The target is a ComF family protein from Nevskiaceae.

Target sequence: MVDGWLDALFPAACAWCDAPGSDACPDCQAGLPWNDPACPGCARPQIHGERCGHCAAKPPAYDSAWTAFRLEVPVQQGIHRLKYQGRFIEAARLGRLLAPRLPSRPDLILPVPLHRWRLARRGYNQAGELARQLSRLTGIPSDPRAAVRHRPTPDQIGLSAVERRRNLRGAFLISRPLAGLHVALLDDVMTTGATLSELARACRAAGAARIEAWAVARTA

Starting minibinder sequence: STQEEIEEMFREAYRKLSKEYQETLDDYEKKKGKVSEKDKLLFAEASHDAGDLLDEFEAMLNSDEPVNIEAAQMQVFDIIEALEFMKKLLQ

The two are predicted to dock like this:
């Protein structure tokens, strides 16, 4: 991509105070809600960075989890802009903030796929754009087509939660072999981790050896 | 307390959105003979997404942990987006 000349035409400015020269000036960076310390299993904020009781009681399907931030202002606003407004600029900004802090170097980054109707409405997958920026900055490949969501049929309209679970084949289908790979799954926000756990189960069934869950921000 | 008041506001939002969801499903049943096969597939996808989002919202509201306001706001916005799309397909 021609990112260098675009940067010259649209120079970086702090997303919060608009100061030129960086995506987050040093003063604003110091005030961002960085998620450290956190549980290594689920990325919940923790006082001491130890595995939390939630992970002991109900282990997620992924081997470890990381988010750059807690879901708080002003990061919530950045994620909103990523979803709905300035996809290239916001993905580049968030990618530059996350890349130096990634907890490992996986073989592959898999963005969580959007439901097809959201892709049709929005025109892009925000996790896919973020994965593309992380790939550009780190050299770690991303594959935005490796996972797709199961497509319900019109006969399944109006089913209850119980019926939906009973009638769906797993939530995700993996379209490439993952045998022996260390993969990182990427989403914009982690709440319960349920979506990332379902994708992790599909990746494990496809042969992935190590699975990490990554997101921009996590709720407590 | 203020936290309890905020959580009750989100519970009321959940009830309203759940009602709107069911009304939209009922409208689909009435109009489905006039909906193209492509739009039926999109409606099925959006309605399953909205249903799952509503289930997650309910679980968030029934959790022992205090509701994270930012996450709840994002959940409400995502549900509204899905409902608006579903209704547009039925116009």
């Amino acid at each position: 991509m021609v990112d260098g000349w675009l940067d010259a035409l649209f120079p970086a400015a702090c997303a919060w105070c608009d100061a030129p020269g960086s995506d987050a000036c040093p003063d604003c960076q110091a005030g961002l809600p960085w998620n450290d310390p956190a549980c290594p299993g689920c990325a919940r904020p923790q006082i001491h960075g130890e595995r939390c009781g939630h992970c002991a009681a109900k282990p997620p399907a992924y081997d470890s989890a990381w988010t750059a931030f807690r879901l708080e202002v002003p990061v919530q606003q950045g994620i909103h802009r990523l979803k709905y407004q300035g996809r290239f600029i916001e993905a580049a900004r968030l990618g530059r903030l996350l890349a130096p802090r990634l907890p490992s170097r996986p073989d592959l980054i898999l963005p969580v796929p959007l439901h097809r109707w959201r892709l049709a409405r929005r025109g892009y997958n925000q996790a896919g754009e973020l994965a593309r920026q992380l790939s550009r900055l780190t050299g770690i490949p991303s594959d935005p087509r490796a996972a797709v969501r199961h497509r319900p049929t019109p006969d399944q309209i109006g089913l209850s939660a119980v019926e939906r679970r009973r009638n769906l084949r797993g939530a995700f289908l993996i379209s490439r072999p993952l045998a022996g790979l260390h993969v990182a799954l990427l989403d914009d926000v982690m709440t319960t981790g349920a979506t990332l756990s379902e994708l992790a189960r599909a990746c494990r069934a496809a042969g992935a050896a190590r699975i990490e869950a990554w997101a921009v921000a996590r709720t407590a | 307390s203020t936290q309890e008041e905020i959580e009750e506001m989100f519970r009321e939002a959940y009830r309203k959105l759940s009602k709107e969801y069911q009304e939209t499903l009922d409208d689909y049943e009435k109009k489905k003979g006039k909906v193209s096969e492509k739009d039926k597939l999109l409606f099925a996808e959006a309605s399953h997404d909205a249903g799952d989002l509503l289930d997650e919202f309910e679980a968030m509201l029934n959790s022992d942990e205090p509701v994270n306001i930012e996450a709840a706001q994002m959940q409400v916005f995502d549900i509204i987006e899905a409902l608006e799309f579903m209704k547009k397909l039925l116009q």

All structures and effects here are computed predictions, with no experimental confirmation.

The Glu81Asp variant of the binder is predicted to roughly keep its affinity, so the starting design remains the current lead. In helix 3, Glu81 hydrogen bonds to target Tyr84, rests against Trp117 and forms salt bridges with Arg118, Arg121 and Arg122. The shorter Asp gives up Tyr84, Trp117 and Arg122 but still pairs with Arg118 and Arg121, which suggests that charge matters more here than reach.

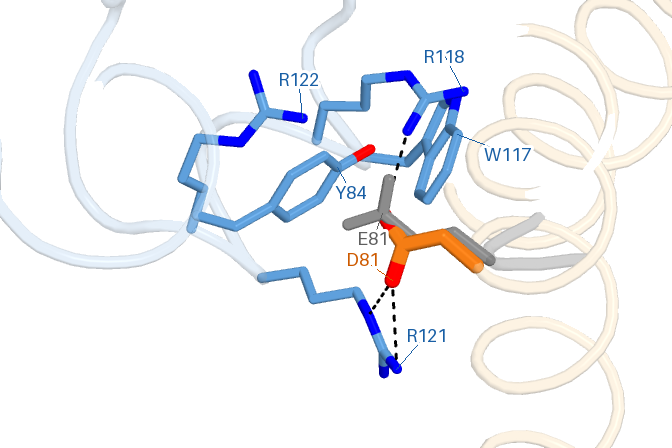
Glu81Asp near target Tyr84, Arg118, Arg121 and Arg122, with the old side chain gray, the new one orange and target residues blue. Here and below, any dashes link polar atoms that lie close in one sampled model; the text counts only contacts that most of the models share.

Asp49Met and its predicted consequence for complex formation: a large loss. Asp49, in helix 2, hydrogen bonds to target His115 and Trp117 and forms a salt bridge with Arg118. Met touches the same residues but makes none of those polar bonds. The site apparently needs a compact, well-placed carboxylate, and filling the space with a greasy chain is no substitute. Asp49 stays.

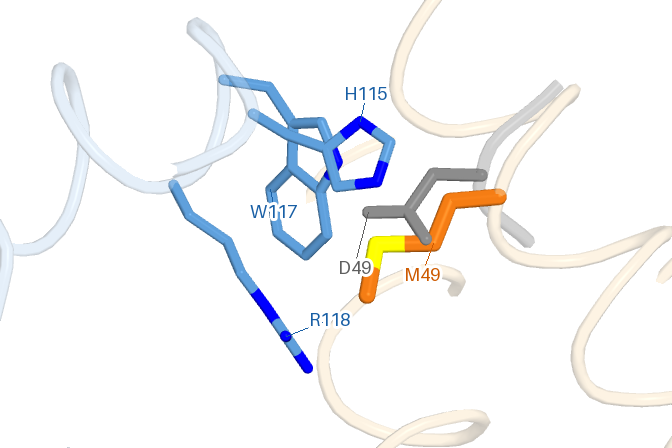
Asp49Met beside target His115, Trp117 and Arg118.

As a variant of the current lead, Glu45Ser is predicted to be a stronger binder, and it is carried forward. Glu45, in helix 2, pairs with target Arg151 and touches Pro152. Ser instead sits against target Trp117 and hydrogen bonds to its backbone, while binder Leu41 and Leu42 pick up contact with target Arg116. A small hydroxyl side chain probably lets the helix settle closer to this stretch of the target.

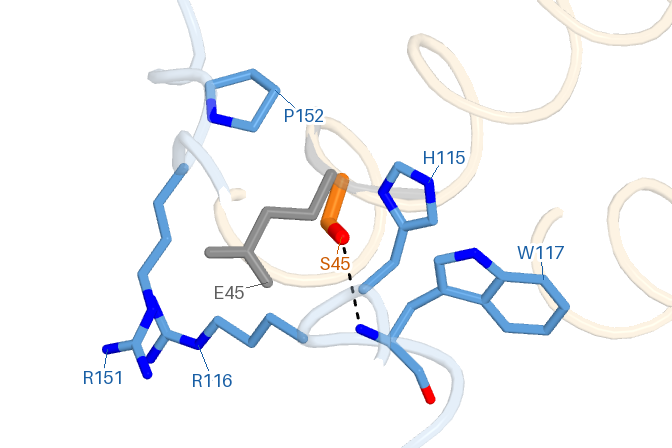
Glu45Ser with target Arg116, Trp117, Arg151 and Pro152.

Here's what Ala44His, Asp55Glu, Glu65Thr and Glu81Trp together do to this binder: they sharply lower predicted affinity, and the mutant is dropped. In the current lead, Ala44 fits against target Pro152 and Ile157, Asp55 pairs with target Arg164, Glu65 hydrogen bonds to target His54, and Glu81 pairs with target Arg118 and Arg121. The mutant cannot be placed reliably, so its contacts are unknown. Crowding at 44 and lost charge at 81 are plausible causes, but neither is isolated.

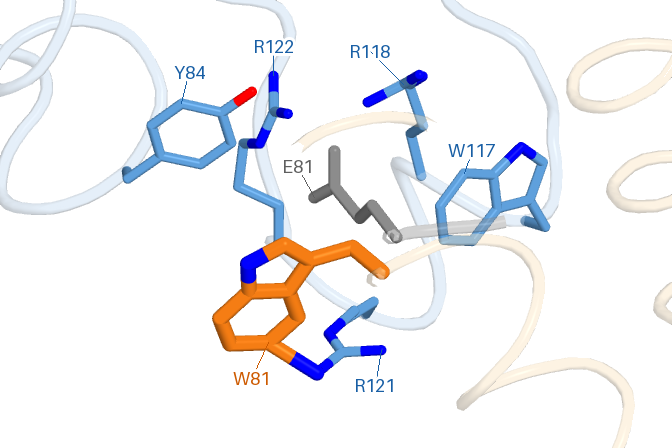
Glu81Trp with target Tyr84, Trp117, Arg118 and Arg121.

Predicted binding under Asn68Asp is essentially preserved, and the current lead keeps Asn. This binder loop residue only grazes Thr219 and Ala220 at the target's C-terminus, whereas Asp hydrogen bonds to Thr219 and to the Ala220 backbone. Elsewhere, binder Asp55 loses contact with target Ala161. New hydrogen bonds need not bring a net gain, perhaps because they replace bonds to water.

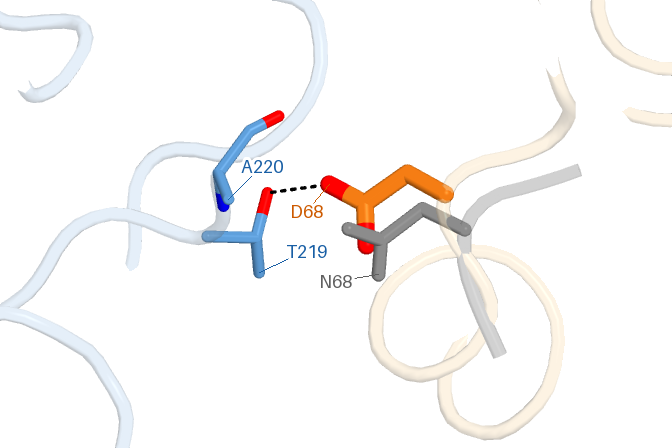
Asn68Asp next to target Thr219 and Ala220.

Here's the takeaway for Leu25Phe, Tyr28Trp, Phe43Gly and Phe77Leu: modelled binding deteriorates badly, so none is kept. In helix 1, Phe25 adds target Ile157 to the Gly158 contact that Leu makes, but Trp28 only skims Ile157, where Tyr sits snugly. Gly43 in helix 2 loses its Ile157 contact altogether, and position 77 has no consistent partner either way. Thinner cover over Ile157 and a helix loosened by glycine could both contribute.

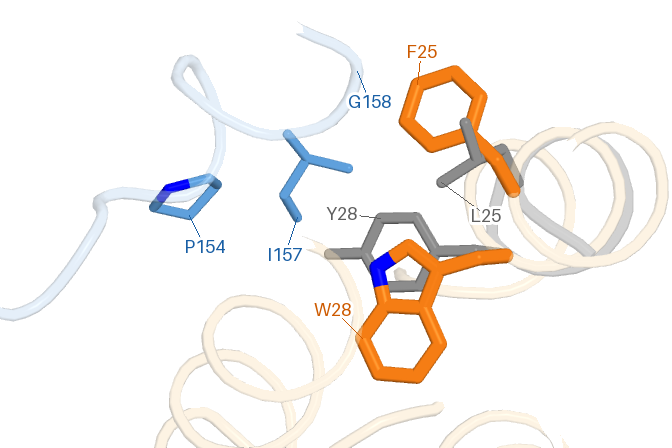
Leu25Phe and Tyr28Trp near target Pro154, Ile157 and Gly158.

The Leu42Lys, Ala44Gly and Leu53Val variant is predicted to lose affinity and is set aside. All of these mutations remove hydrophobic contact from helix 2. Lys42 leaves target Arg116 and Ala120, Gly44 lacks the methyl that nestles against target Pro152 and Ile157, and Val53 loses a faint touch on target Arg118. The hydrogen bonds from binder Ser45 to target Trp117 and from binder Asp49 to target His115 also go, hinting that the helix sits less well.

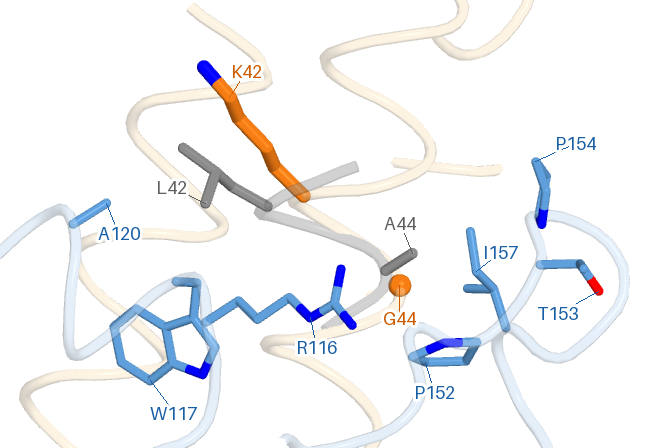
Ala44Gly and Leu42Lys with target Arg116, Ala120, Pro152 and Ile157.

Glu81Tyr and its computed consequence for complex formation: a loss, so Glu81 stays. Tyr still lies against target Tyr84, Trp117 and Arg121 and makes a backbone hydrogen bond to Arg121. However, the salt bridges to Arg118 and Arg121 disappear, along with the hydrogen bond to Tyr84. Since Asp also gives up that hydrogen bond and is tolerated, the missing negative charge is the likelier explanation.

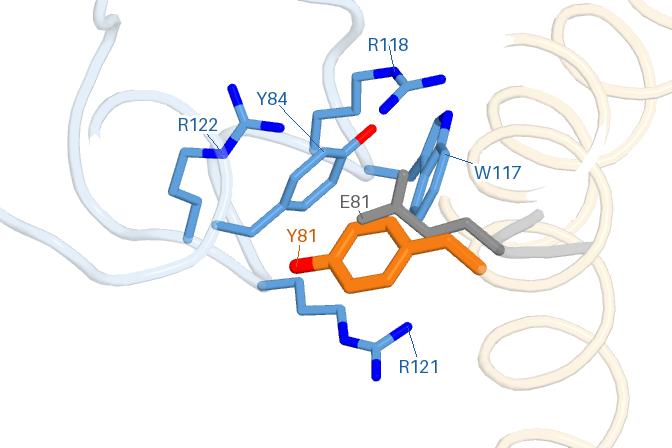
Glu81Tyr among target Tyr84, Trp117, Arg118 and Arg121.

As a variant of the current lead, the Leu41Asp, Glu70Gln and Met74Ile mutant is expected to bind more strongly, and it takes over. In helix 2, position 41 trades nonpolar contact with target Arg116 and Pro154 for a salt bridge to Arg116. In helix 3, Glu70 hardly reaches target Leu71, whereas Gln hydrogen bonds to its backbone and lies against both it and Thr219. Position 74 shifts from target Leu71 and Val189 to Thr191. The new polar bonds look useful, but the credit belongs to the set.

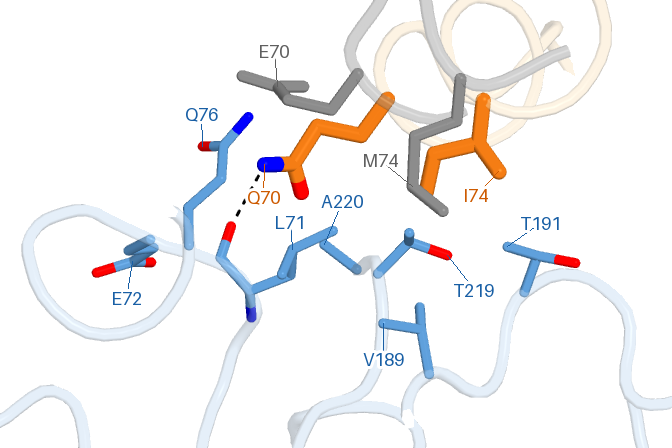
Met74Ile and Glu70Gln near target Leu71, Val189, Thr191 and Thr219.

Here's what Phe85Tyr does to this binder: it leaves predicted affinity about unchanged. Either ring at this helix 3 position leans on target Trp117 and Arg121, and no other contact changes. The added hydroxyl finds no hydrogen bond partner on the target, so the ring seems to be the working part. The current lead keeps Phe85.

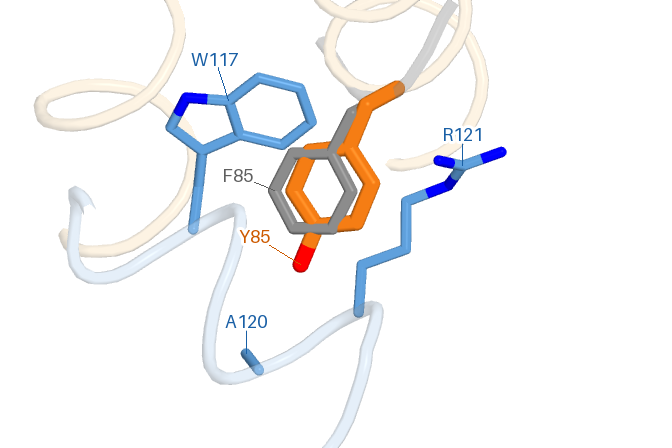
Phe85Tyr beside target Trp117, Ala120 and Arg121.

Predicted binding under Leu25Val, Ala44Glu, Asp49Arg and Glu56Ile is severely impaired, and the current lead stands. Beforehand, Leu25 touches target Gly158, Ala44 tucks against target Pro152, Thr153 and Ile157, Asp49 bonds to target His115, Trp117 and Arg118, and Glu56 has no regular partner. No trustworthy arrangement emerges for the mutant complex. Putting Arg49 opposite target Arg118 is an obvious suspect because like charges repel, though a bulky Glu44 could hurt too.

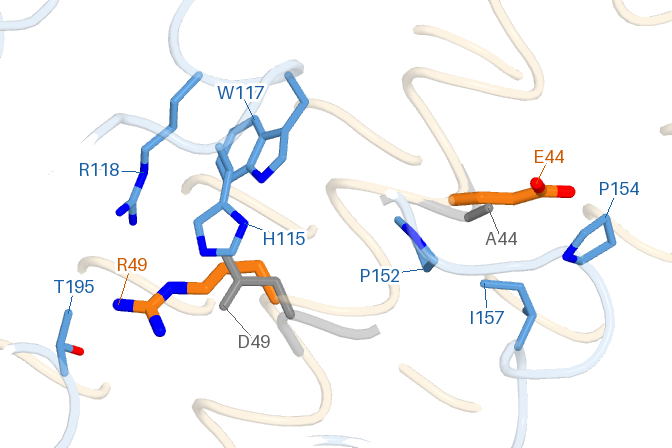
Asp49Arg and Ala44Glu with target His115, Trp117, Arg118, Pro152 and Ile157.

Here's the takeaway for Glu12Val, Phe57Leu, Asn68Asp and Phe77Gln: predicted binding improves, and this mutant becomes the current lead. Positions 12 in helix 1 and 57 in helix 2 have no lasting target contact, and 77 only brushes target Tyr84 before and after. Position 68 moves its hydrogen bond from the target's Ala220 backbone to Thr219. Binder Glu81 settles against target Tyr84 but loses Arg121. These contacts don't really explain the gain, especially as Asn68Asp alone is neutral in an earlier background.

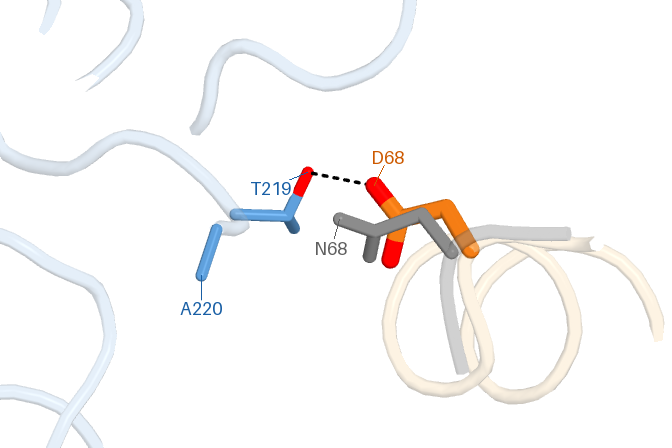
Asn68Asp alongside target Thr219 and Ala220.

The Lys40Met, Phe43Val, Asp49Gln and Glu81Trp variant loses a great deal of predicted affinity and is discarded. In helix 2, Met40 and Val43 preserve the contacts with target Pro154 and Ile157, respectively. Gln49 hydrogen bonds to target Trp117 and Arg118 but no longer to His115, and Trp81 touches target Tyr84 without Glu's hydrogen bond. Both 49 and 81 lose their salt bridges to Arg118, a likely cause given the single mutants at those positions.

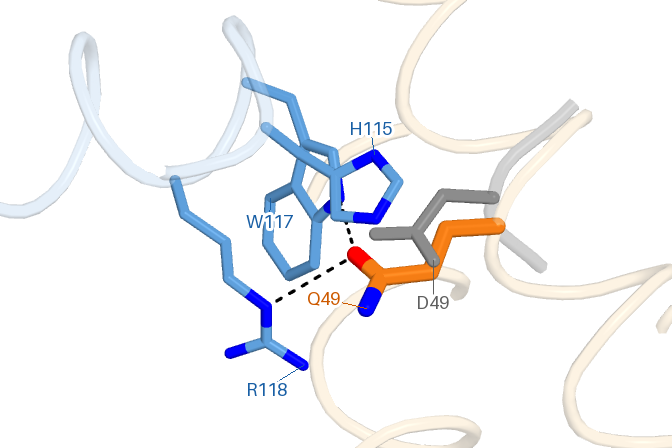
Asp49Gln facing target His115, Trp117 and Arg118.

Ser45Pro, Gln77Phe and Asp78Leu, and their modelled consequence for complex formation: a large loss, so none carries forward. Pro45 still touches target Trp117 but lacks Ser's hydrogen bond to its backbone, and proline tends to distort helices. In helix 3, Leu78 retains a backbone hydrogen bond to target Arg118 but loses the salt bridge and side-chain packing. Phe77, like Gln, scarcely meets target Tyr84. Either 45 or 78 could plausibly account for the drop.

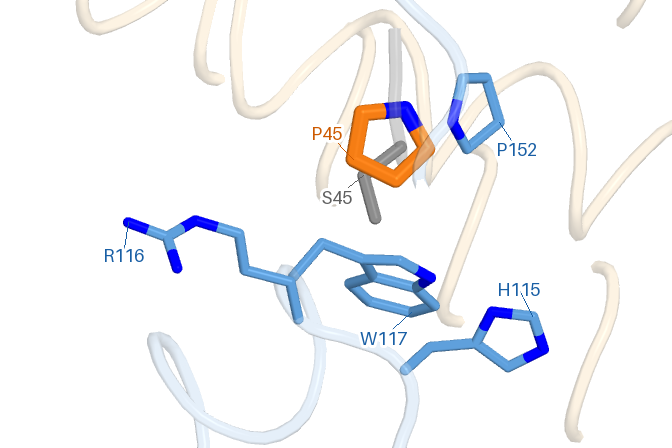
Ser45Pro near target His115, Arg116, Trp117 and Pro152.

As a variant of the current lead, the Leu25Met, Asp49Glu, Ile74Leu and Phe85Leu mutant is predicted to be a far weaker binder and is not adopted. Glu49 keeps the salt bridge to target Arg118 and the hydrogen bond to Trp117 but loses the one to His115. Leu85 holds target Trp117 but misses Arg121, position 25 moves from target Gly158 to Ile157, and 74 remains marginal. Length at 49 or the ring at 85 may matter, although these conservative mutations cannot be separated.

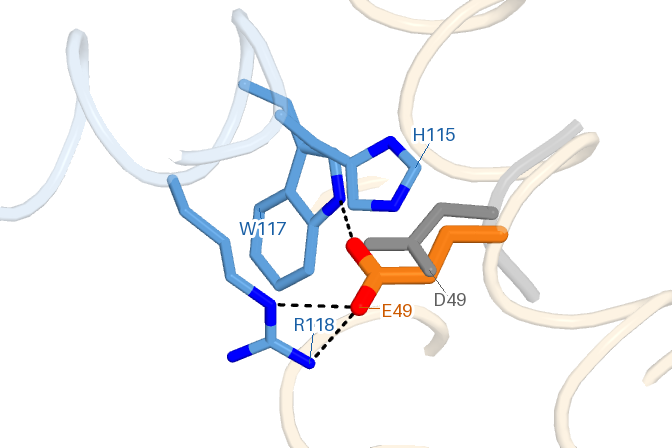
Asp49Glu next to target His115, Trp117 and Arg118.

Here's what His48Phe does to this binder: it keeps computed affinity about the same, and His48 stays. Both rings at this helix 2 position sit against target Pro152 and Arg164, with Phe exchanging Leu168 for Gln156. Elsewhere, binder Glu65 gains a hydrogen bond to target His54, while binder Asp78 loses its salt bridge to target Arg118. Position 48 seems to contribute through ring packing more than through histidine's polarity.

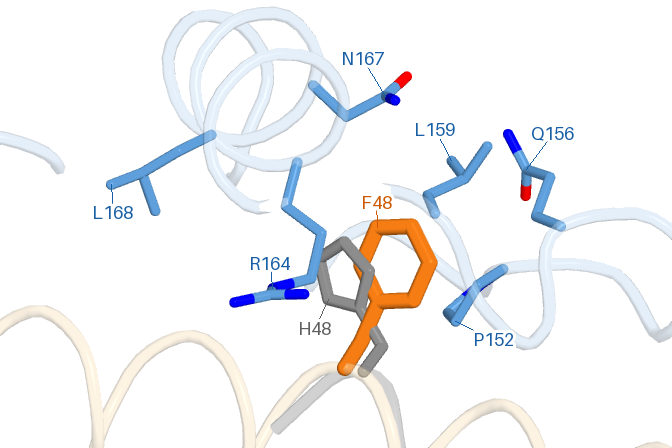
His48Phe among target Pro152, Gln156, Arg164 and Leu168.

Predicted binding under Phe43His, Asp68Ala, Ile74Ser and Glu81Asn is greatly impaired, leaving the current lead in place. His43 makes only glancing contact with target Ile157, and Ala68 loses the hydrogen bond to target Thr219. Position 74 swaps faint contacts around target Val189 for faint ones with Lys83 and Tyr84. Asn81 touches target Arg121 but gives up the bonds to Tyr84 and Arg118. That fits a preference for acid at 81, though the other losses may share the blame.

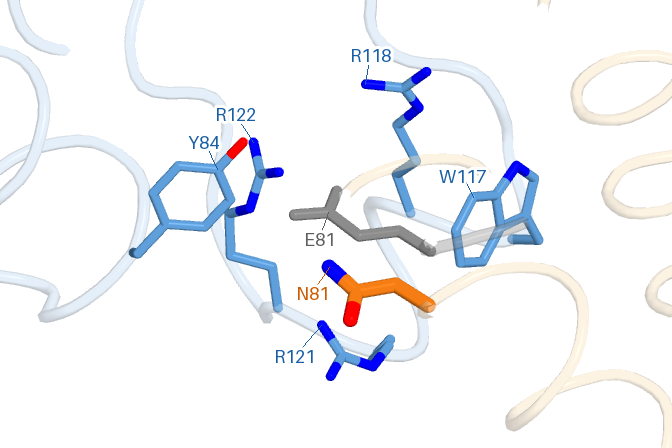
Glu81Asn with target Tyr84, Arg118 and Arg121.

The best design overall carries Glu12Val, Leu41Asp, Glu45Ser, Phe57Leu, Asn68Asp, Glu70Gln, Met74Ile and Phe77Gln. It is predicted to bind far better than the starting design, and its interface is modelled with confidence.

Final sequence: STQEEIEEMFRVAYRKLSKEYQETLDDYEKKKGKVSEKDKDLFASASHDAGDLLDELEAMLNSDEPVDIQAAQIQVQDIIEALEFMKKLLQ

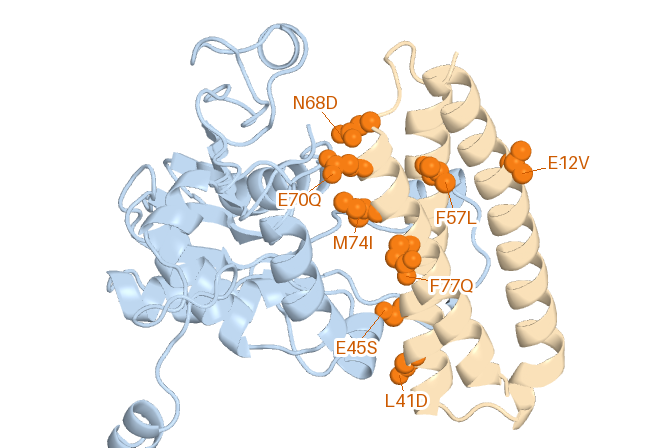
The whole final complex, with the target pale blue, the binder pale orange and side chains that differ from the start as orange spheres.

The predictions favor a binder whose helices 2 and 3 present acids to the target's arginines. The clearest cases are Asp at 49, bonding to target His115, Trp117 and Arg118, and Glu or Asp at 81. Binder Asp78 also pairs with target Arg118, Asp41 with target Arg116, and Asp52 and Asp55 with target Arg164, though none of these is tested alone. At 45, a small Ser that can reach the target's Trp117 backbone is preferred over Glu.

Around that polar center, the predictions accept His or Phe at 48 and Phe or Tyr at 85. Evidence from combined mutations also favors a small Ala44, the rings of Tyr28 and Phe43 over target Ile157, Leu42 against target Arg116 and Ala120, and Gln70 bonding to the target's Leu71 backbone. They argue against replacing Asp49 or neutralizing position 81 and, less directly, against bulk at 44, a hydrophobe at 78, and glycine or proline in helix 2.